Nanobody variants against the TpzA carrier domain

The target was the carrier domain of the nonribosomal peptide synthetase TpzA from Aspergillus terreus.

Target sequence: LATTNEERTLQEIWAQVLHLPSSKVGIDDNFFHLGGDSVNGMQAVVQARARNIPHTLEEIFRWKTIAAILSHLTGRK

Starting nanobody (VHH), numbered sequentially along the chain: QVQLQESGGGLVQAGGSLRLSCTTSGFTISSAVLSWFRQAPGEEREFVGAILSALIIVDYADSVKGRFTISRDNAKNTFYLQMNSLKTEDTAVYYCAKAEGGYFSLRVSRMKYWGQGTQVTVSS

In silico complex, binder last:
Amino acid sequence: LATTNEERTLQEIWAQVLHLPSSKVGIDDNFFHLGGDSVNGMQAVVQARARNIPHTLEEIFRWKTIAAILSHLTGRK
Amino acid sequence: QVQLQESGGGLVQAGGSLRLSCTTSGFTISSAVLSWFRQAPGEEREFVGAILSALIIVDYADSVKGRFTISRDNAKNTFYLQMNSLKTEDTAVYYCAKAEGGYFSLRVSRMKYWGQGTQVTVSS
């Protein structure tokens, strides 16, 4: 399902902070429905910035999925 | 003291609508995160939806998305759950709940404050 480097990167990050196998984190899955919360959401934000995909916890709340977050970030350009 | 009180439950036929209220006190409603949960007989409480008031962001369980809407009225210190297109599987006791501060989670164990619950019964 993940088809870009950015999708794979966020998939790995979310899997790590949620303690899930990467295969359980689809790009259309809602972070919070996978078991995420405000705390590990912020951990995901910090790790994403370090890997050159900067975004915010608000953007995770608002856009919810890897695909939607990345689509939003691309549209900001 | 944080207090939450649900009202508006009742008996409704499938396909009908019902609006629940959660009247609140003891916290600033405009910056709060408020969640709705429900519990059917013999089941665990499950997440229905939440509103992150400071950002005006909502999230819903997949089973209710498109049918339920969360809103608020700051002047009345009240949050609402509008339930449309009700199904018999929506029958449950509905609770409003709040974690400490502005923390958001779908987990029942993360909620510190609960209302008393209001029964919703959807008949076929």

All target–binder structures were modelled, and the binding outcomes were predicted from them rather than measured.

The first design made two mutations in the starting nanobody, the initial baseline: D59T in CDR2 and F104Q in CDR3. Asp59 had hydrogen-bonded to target Asn30 and His33 and rested against Lys64, while Phe104 lay on target Phe32 and hydrogen-bonded to Ser38 through its backbone. With both made, binding was predicted to be far poorer. The binder could not be placed reliably, and the loss could have come from the carboxylate, the ring or both.

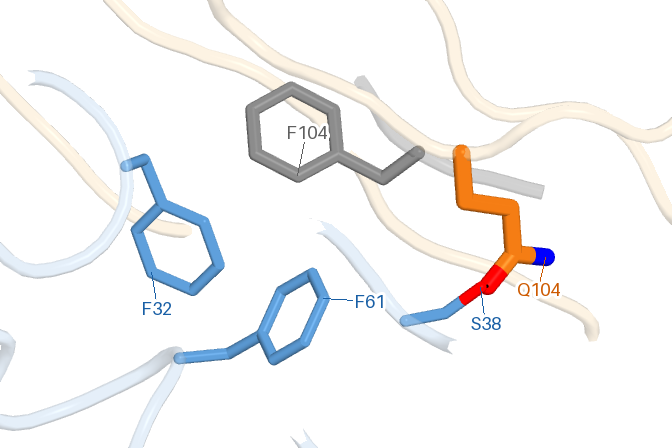
F104Q with target Phe32, Ser38 and Phe61; close-ups show the old side chain in gray, the new one in orange and target residues in blue. These views use one predicted model apiece and draw its polar contacts as dashes; the text goes by what most predictions agree on, which may be fewer bonds.

L55H replaced a CDR2 leucine that lay against target Glu58 and Phe61 and made a backbone hydrogen bond to Arg62. Against the target, the mutation made for a worse predicted binder. No dependable binding arrangement emerged. Histidine is more polar than leucine and probably covered the target's Phe61 ring less well.

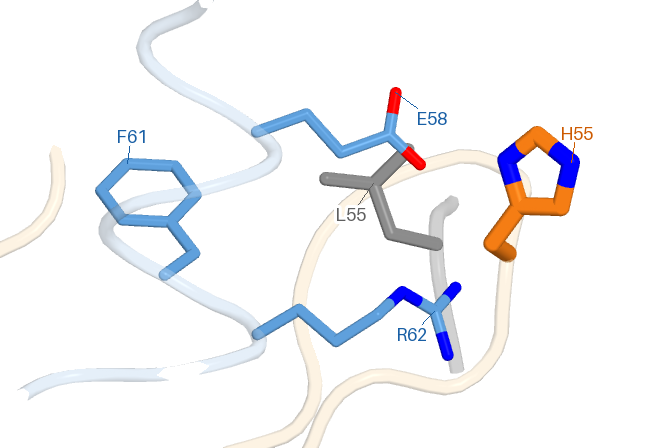
L55H beside target Glu58, Phe61 and Arg62.

The next design combined D59S, at the aspartate bonded to target Asn30 and His33, with L106V, at a CDR3 leucine touching target Phe32 and His33. Assuming the binder acquired both, the complex was expected to be much less stable. Its geometry was uncertain. Serine may have been too short to keep the aspartate's hydrogen bonds, though this design did not separate the two mutations.

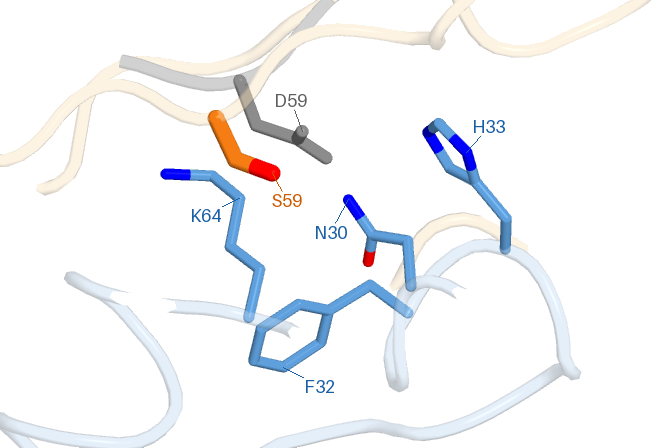
D59S with target Asn30, Phe32, His33 and Lys64.

F104N changed only the binder phenylalanine that sat against target Phe32. When it was introduced, binding was predicted to weaken sharply. There was no trustworthy pose from which to read contacts. Asparagine has the same backbone groups to offer target Ser38, so the likely problem was replacing a broad hydrophobic ring with a small polar amide.

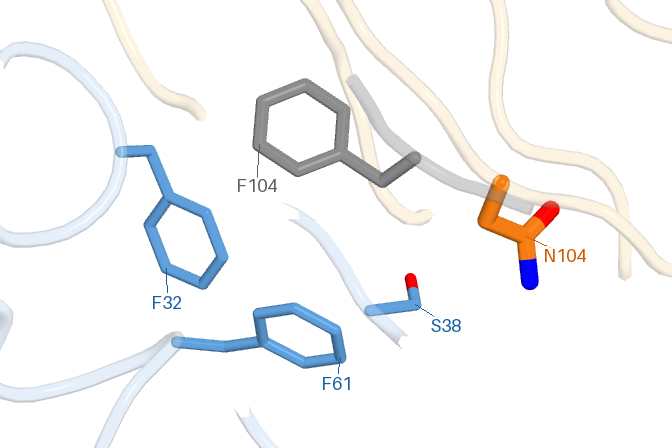
F104N laid onto the earlier design's pose, with target Phe32, Ser38 and Phe61.

I57K and Y103H came together. In CDR2, Ile57 had contacted target Phe61 and Arg62; in CDR3, Tyr103 had hydrogen-bonded to target Asp37 and covered Asp37, Ser38 and Val39. Predicted affinity was greatly diminished versus the baseline, and the binder's placement was unresolved. A positive lysine near target Arg62 and a smaller, more polar ring at 103 were both plausible causes.

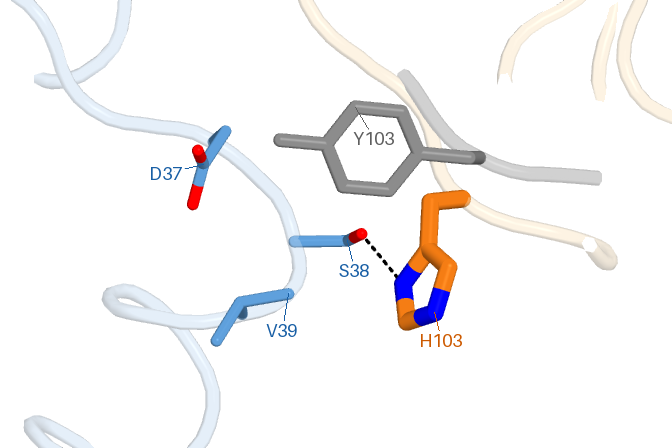
Y103H near target Asp37, Ser38 and Val39.

Y103F removed just the hydroxyl from the binder tyrosine that hydrogen-bonded to target Asp37. With this mutation made, binding was predicted to be comparable. Phe103 lost the hydrogen bond but still covered target Asp37, Ser38 and Val39, suggesting that the ring mattered more than the hydroxyl. The starting nanobody remained the baseline.

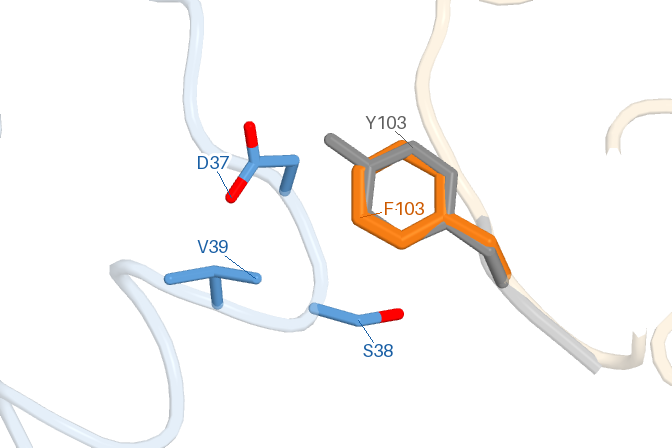
Y103F with target Asp37, Ser38 and Val39.

I56G was paired with L106V. Ile56, in CDR2, had only grazed target Arg62, while binder Leu106 touched target Phe32 and His33. The pair made for a better predicted binder, and both mutations entered the baseline. Gly56 had no persistent target contact, Val106 kept only Phe32, and binder Tyr103 lost its packing against target Val39. These contacts did not explain the gain. Glycine may have let CDR2 relax, but neither mutation could be credited alone.

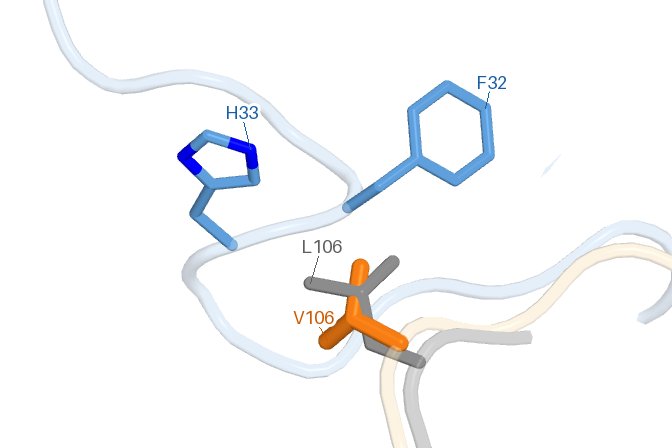
L106V beside target Phe32 and His33.

D59S and Y103G were then made on this baseline, where binder Asp59 bonded to target Asn30 and His33 and leaned on His33 and Lys64, and binder Tyr103 engaged target Asp37 and Ser38. With both acquired, the complex was expected to be far less stable. The model gave no reliable arrangement. Shortening the aspartate and removing the ring probably loosened the hold of both loops.

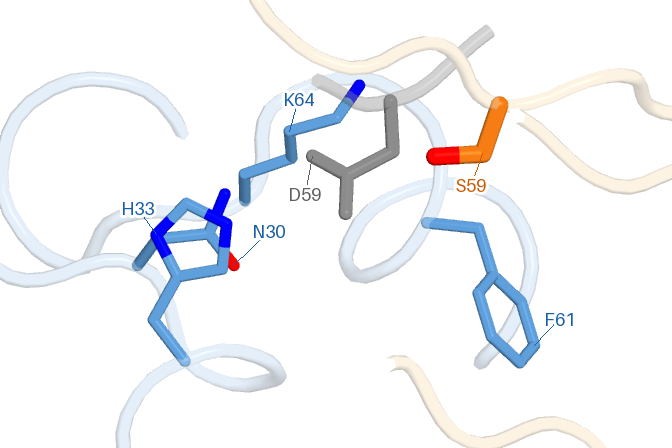
D59S among target Asn30, His33, Phe61 and Lys64.

F104Y added a hydroxyl to the binder ring that now touched both Phe32 and Phe61 of the target. On its introduction, binding was predicted to improve, and it was carried forward. Tyr104 kept both aromatic neighbours and the backbone hydrogen bonds to target Ser38. No new contact accounted for the improvement; the slightly longer side chain may simply have fitted the site better.

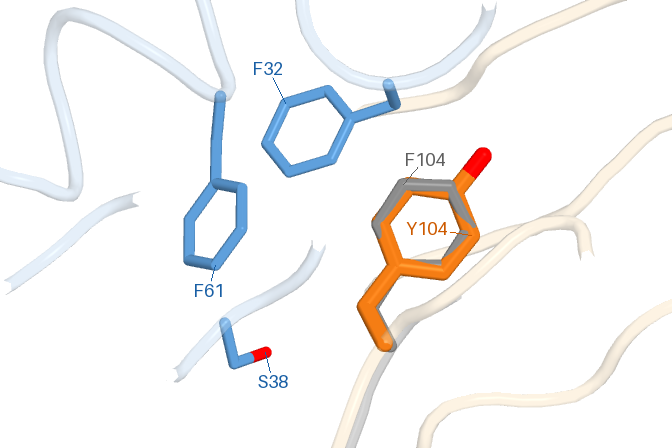
F104Y with target Phe32, Ser38 and Phe61.

L55Y changed the CDR2 leucine lying against target Glu58 and Phe61. Predicted affinity improved over the baseline, which took on Tyr55. The tyrosine touched the same residues and preserved the backbone hydrogen bond to target Arg62. Its ring probably offered a broader packing surface than leucine while being more hydrophobic than the histidine tried earlier.

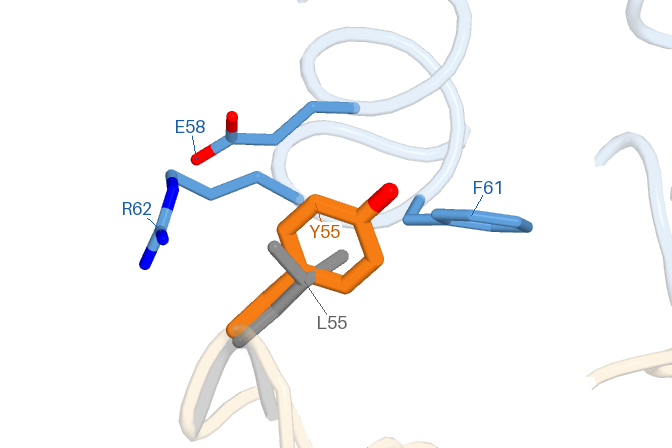
L55Y with target Glu58, Phe61 and Arg62.

Y103R replaced the binder tyrosine that, in this baseline, bonded to target Asp37 and lay across Asp37, Ser38 and Val39. With the mutation made, binding was predicted to be much poorer. Arg103 only brushed target Ser38, although binder Val106 gained contact with target His33. No salt bridge formed with Asp37 despite the opposite charges, and the flexible side chain apparently could not substitute for the ring's packing.

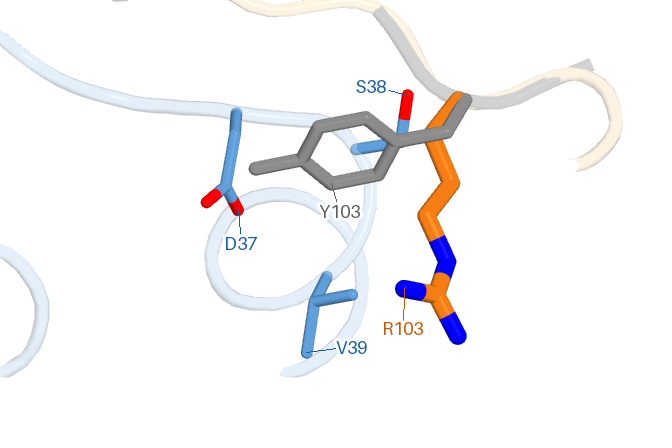
Y103R near target Asp37, Ser38 and Val39.

Y103L and Y104F altered neighbouring CDR3 tyrosines, the first lying over target Asp37 to Val39 and the second against target Phe32 and Phe61. Together they made for a worse predicted binder. Leu103 touched only Asp37, whereas Phe104 kept the contacts of the tyrosine it replaced. Reduced coverage at 103 may have contributed, but Y104F also undid an earlier gain, so the cost of leucine itself was unclear.

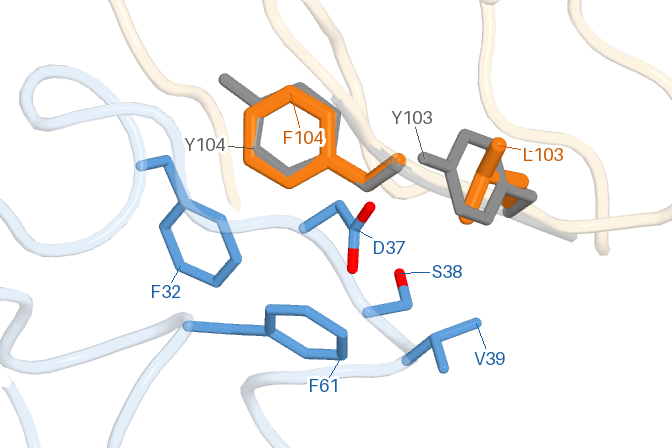
Y104F and Y103L with target Phe32, Asp37, Ser38, Val39 and Phe61.

Another design joined Y55Q to S105Y. Binder Tyr55 had rested on target Glu58 and Phe61, and Ser105, in CDR3, had lightly touched target Gly36 and Asp37. Assuming both mutations, the modelled complex was far less stable. Gln55 scarcely reached Glu58. Tyr105 settled against Asp37, while binder Tyr103 lost its hydrogen bond and packing there, along with its contact with target Val39. Lost hydrophobic surface at 55 and crowding from 105 could each have played a part.

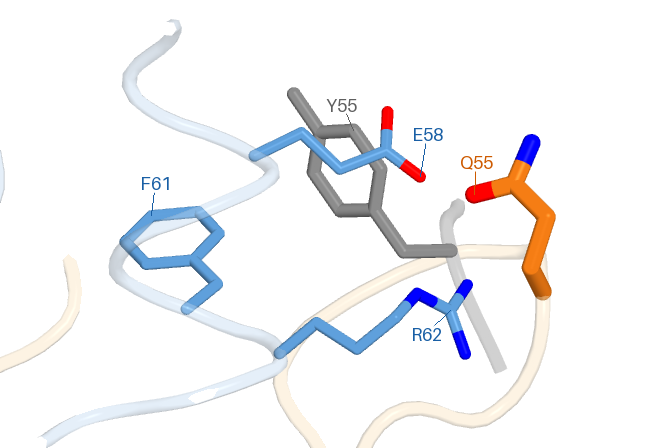
Y55Q beside target Glu58, Phe61 and Arg62.

S105I changed that same binder serine, at the edge of target Gly36 and Asp37, on its own. When it was introduced, binding was predicted to weaken greatly. Ile105 pressed against Asp37, so closer contact was no benefit here. A bulky hydrophobic group may have shielded the carboxylate from water without offering a hydrogen bond, or strained the CDR3 loop.

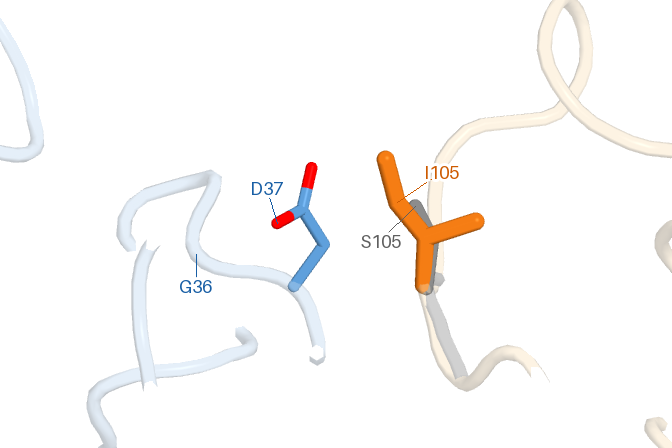
S105I with target Gly36 and Asp37.

D59S was next combined with Y103F, changing the binder side chains that hydrogen-bonded to target Asn30 and His33 and to target Asp37, respectively. Predicted affinity fell far below the baseline's. Ser59 only skimmed target Phe61 and Lys64, and binder Val58 lost its backbone hydrogen bond to Lys64. Phe103 still covered target Asp37, Ser38 and Val39. Because Y103F alone had been neutral on an earlier baseline, loss of the aspartate's hydrogen bonds was the likelier cause.

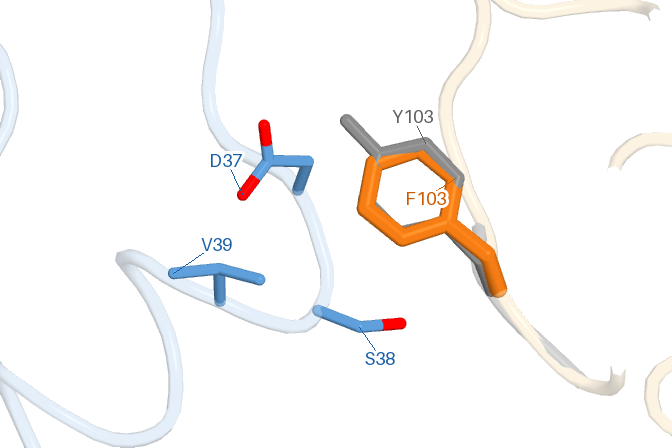
Y103F beside target Asp37, Ser38 and Val39.

I57E and R110H changed the CDR2 isoleucine touching target Phe61 and Arg62 and a CDR3 arginine that formed a salt bridge with target Asp37. With both made, binding was expected to be far poorer. Glu57 kept contact with Arg62 but sat near the negatively charged target Glu58, and His110 hardly reached Asp37. Binder Tyr55 also lost its packing and its backbone hydrogen bond. Charge repulsion and the missing salt bridge were both likely contributors.

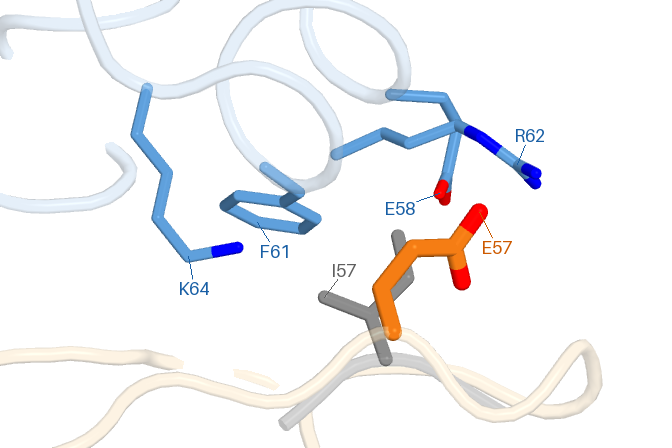
I57E among target Glu58, Phe61, Arg62 and Lys64.

G102S added a small side chain to a CDR3 glycine that had only marginal contact with target Ser38. It made for an essentially unchanged binder in the prediction and was not carried forward. Ser102 was similarly peripheral, which suggested that the position lay at the rim of the interface.

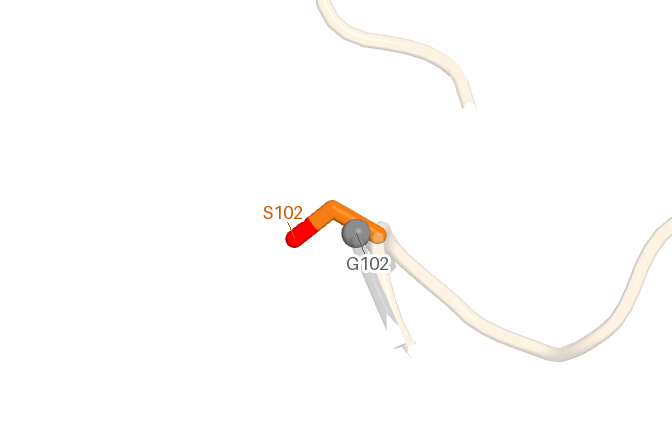
G102S, with no target residue close enough to be drawn.

Y103H and V106I changed the binder tyrosine covering target Asp37, Ser38 and Val39 and the binder valine touching target Phe32. Once the binder acquired both, the complex was predicted to be much less stable. His103 made only glancing contact with Ser38 and Val39, while Ile106 reached both Phe32 and His33 of the target. Lost packing at 103 seemed the more probable cause, although a cost from isoleucine could not be excluded.

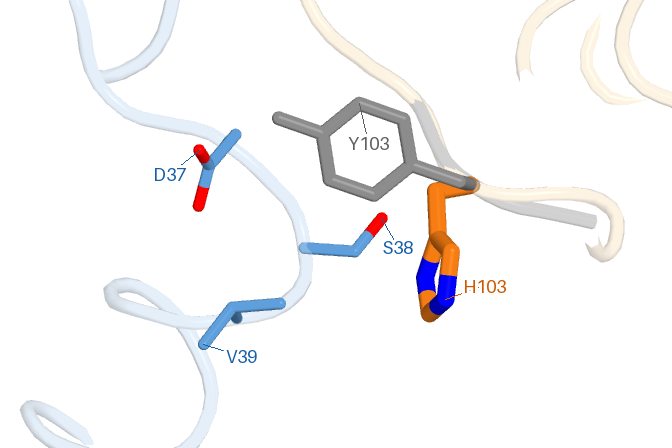
Y103H with target Asp37, Ser38 and Val39.

G102K put a long, positively charged side chain at the binder glycine near target Ser38. With it introduced, binding was predicted to stay about the same, and the baseline was kept. Lys102 also just grazed Ser38, and its side chain probably extended into solvent.

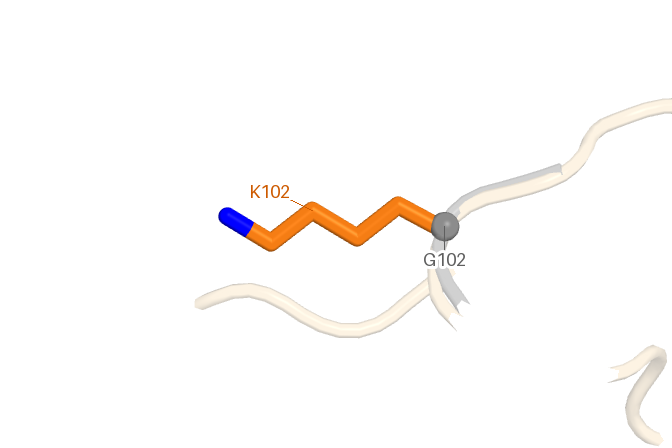
G102K, with no target residue near enough to be shown.

The best design overall carried L55Y, I56G, F104Y and L106V. It was predicted to bind far better than the starting nanobody, and its interface was modelled with confidence.

Final sequence: QVQLQESGGGLVQAGGSLRLSCTTSGFTISSAVLSWFRQAPGEEREFVGAILSAYGIVDYADSVKGRFTISRDNAKNTFYLQMNSLKTEDTAVYYCAKAEGGYYSVRVSRMKYWGQGTQVTVSS

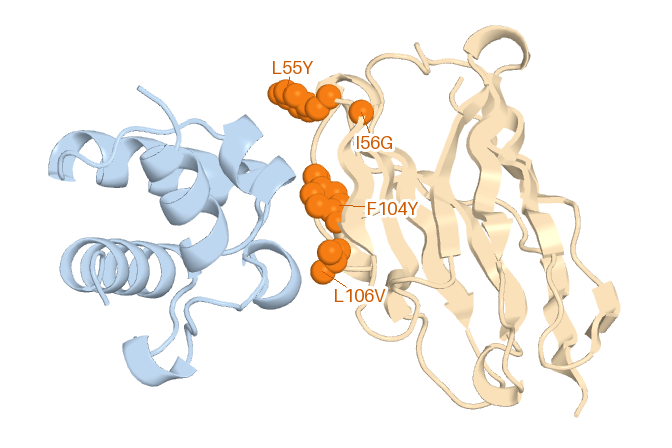
The whole final complex, with the target in pale blue, the binder in pale orange and side chains that differ from the start as orange spheres.

Taken together, the predictions favored a binder that laid aromatic rings on this target and supported them with specific polar contacts. Position 104 called for a ring against target Phe32 and Phe61, with tyrosine ahead of phenylalanine. At 55, tyrosine outranked leucine against target Glu58 and Phe61. At 103, either tyrosine or phenylalanine could cover target Asp37 to Val39. Aspartate was favored at 59 for its hydrogen bonds to target Asn30 and His33: every design that replaced it fared far worse, though each carried a second mutation. The best design also kept hydrophobic Leu52 and Ile57 on target Phe61, the Val58 backbone bonded to target Lys64, Arg107 bonded to the backbone of target Gly35, and Arg110 paired with target Asp37. Binder Gly56 and Val106 were favored as a pair, and position 102 accepted glycine, serine or lysine.

On the evidence of single mutations, the predictions favored avoiding histidine at binder position 55, arginine at 103, asparagine at 104 and a bulky residue such as isoleucine at 105. Paired mutations argued, less directly, against glutamine at 55 or 104, a charge at 57, histidine or glycine at 103, and giving up the salt bridge at 110.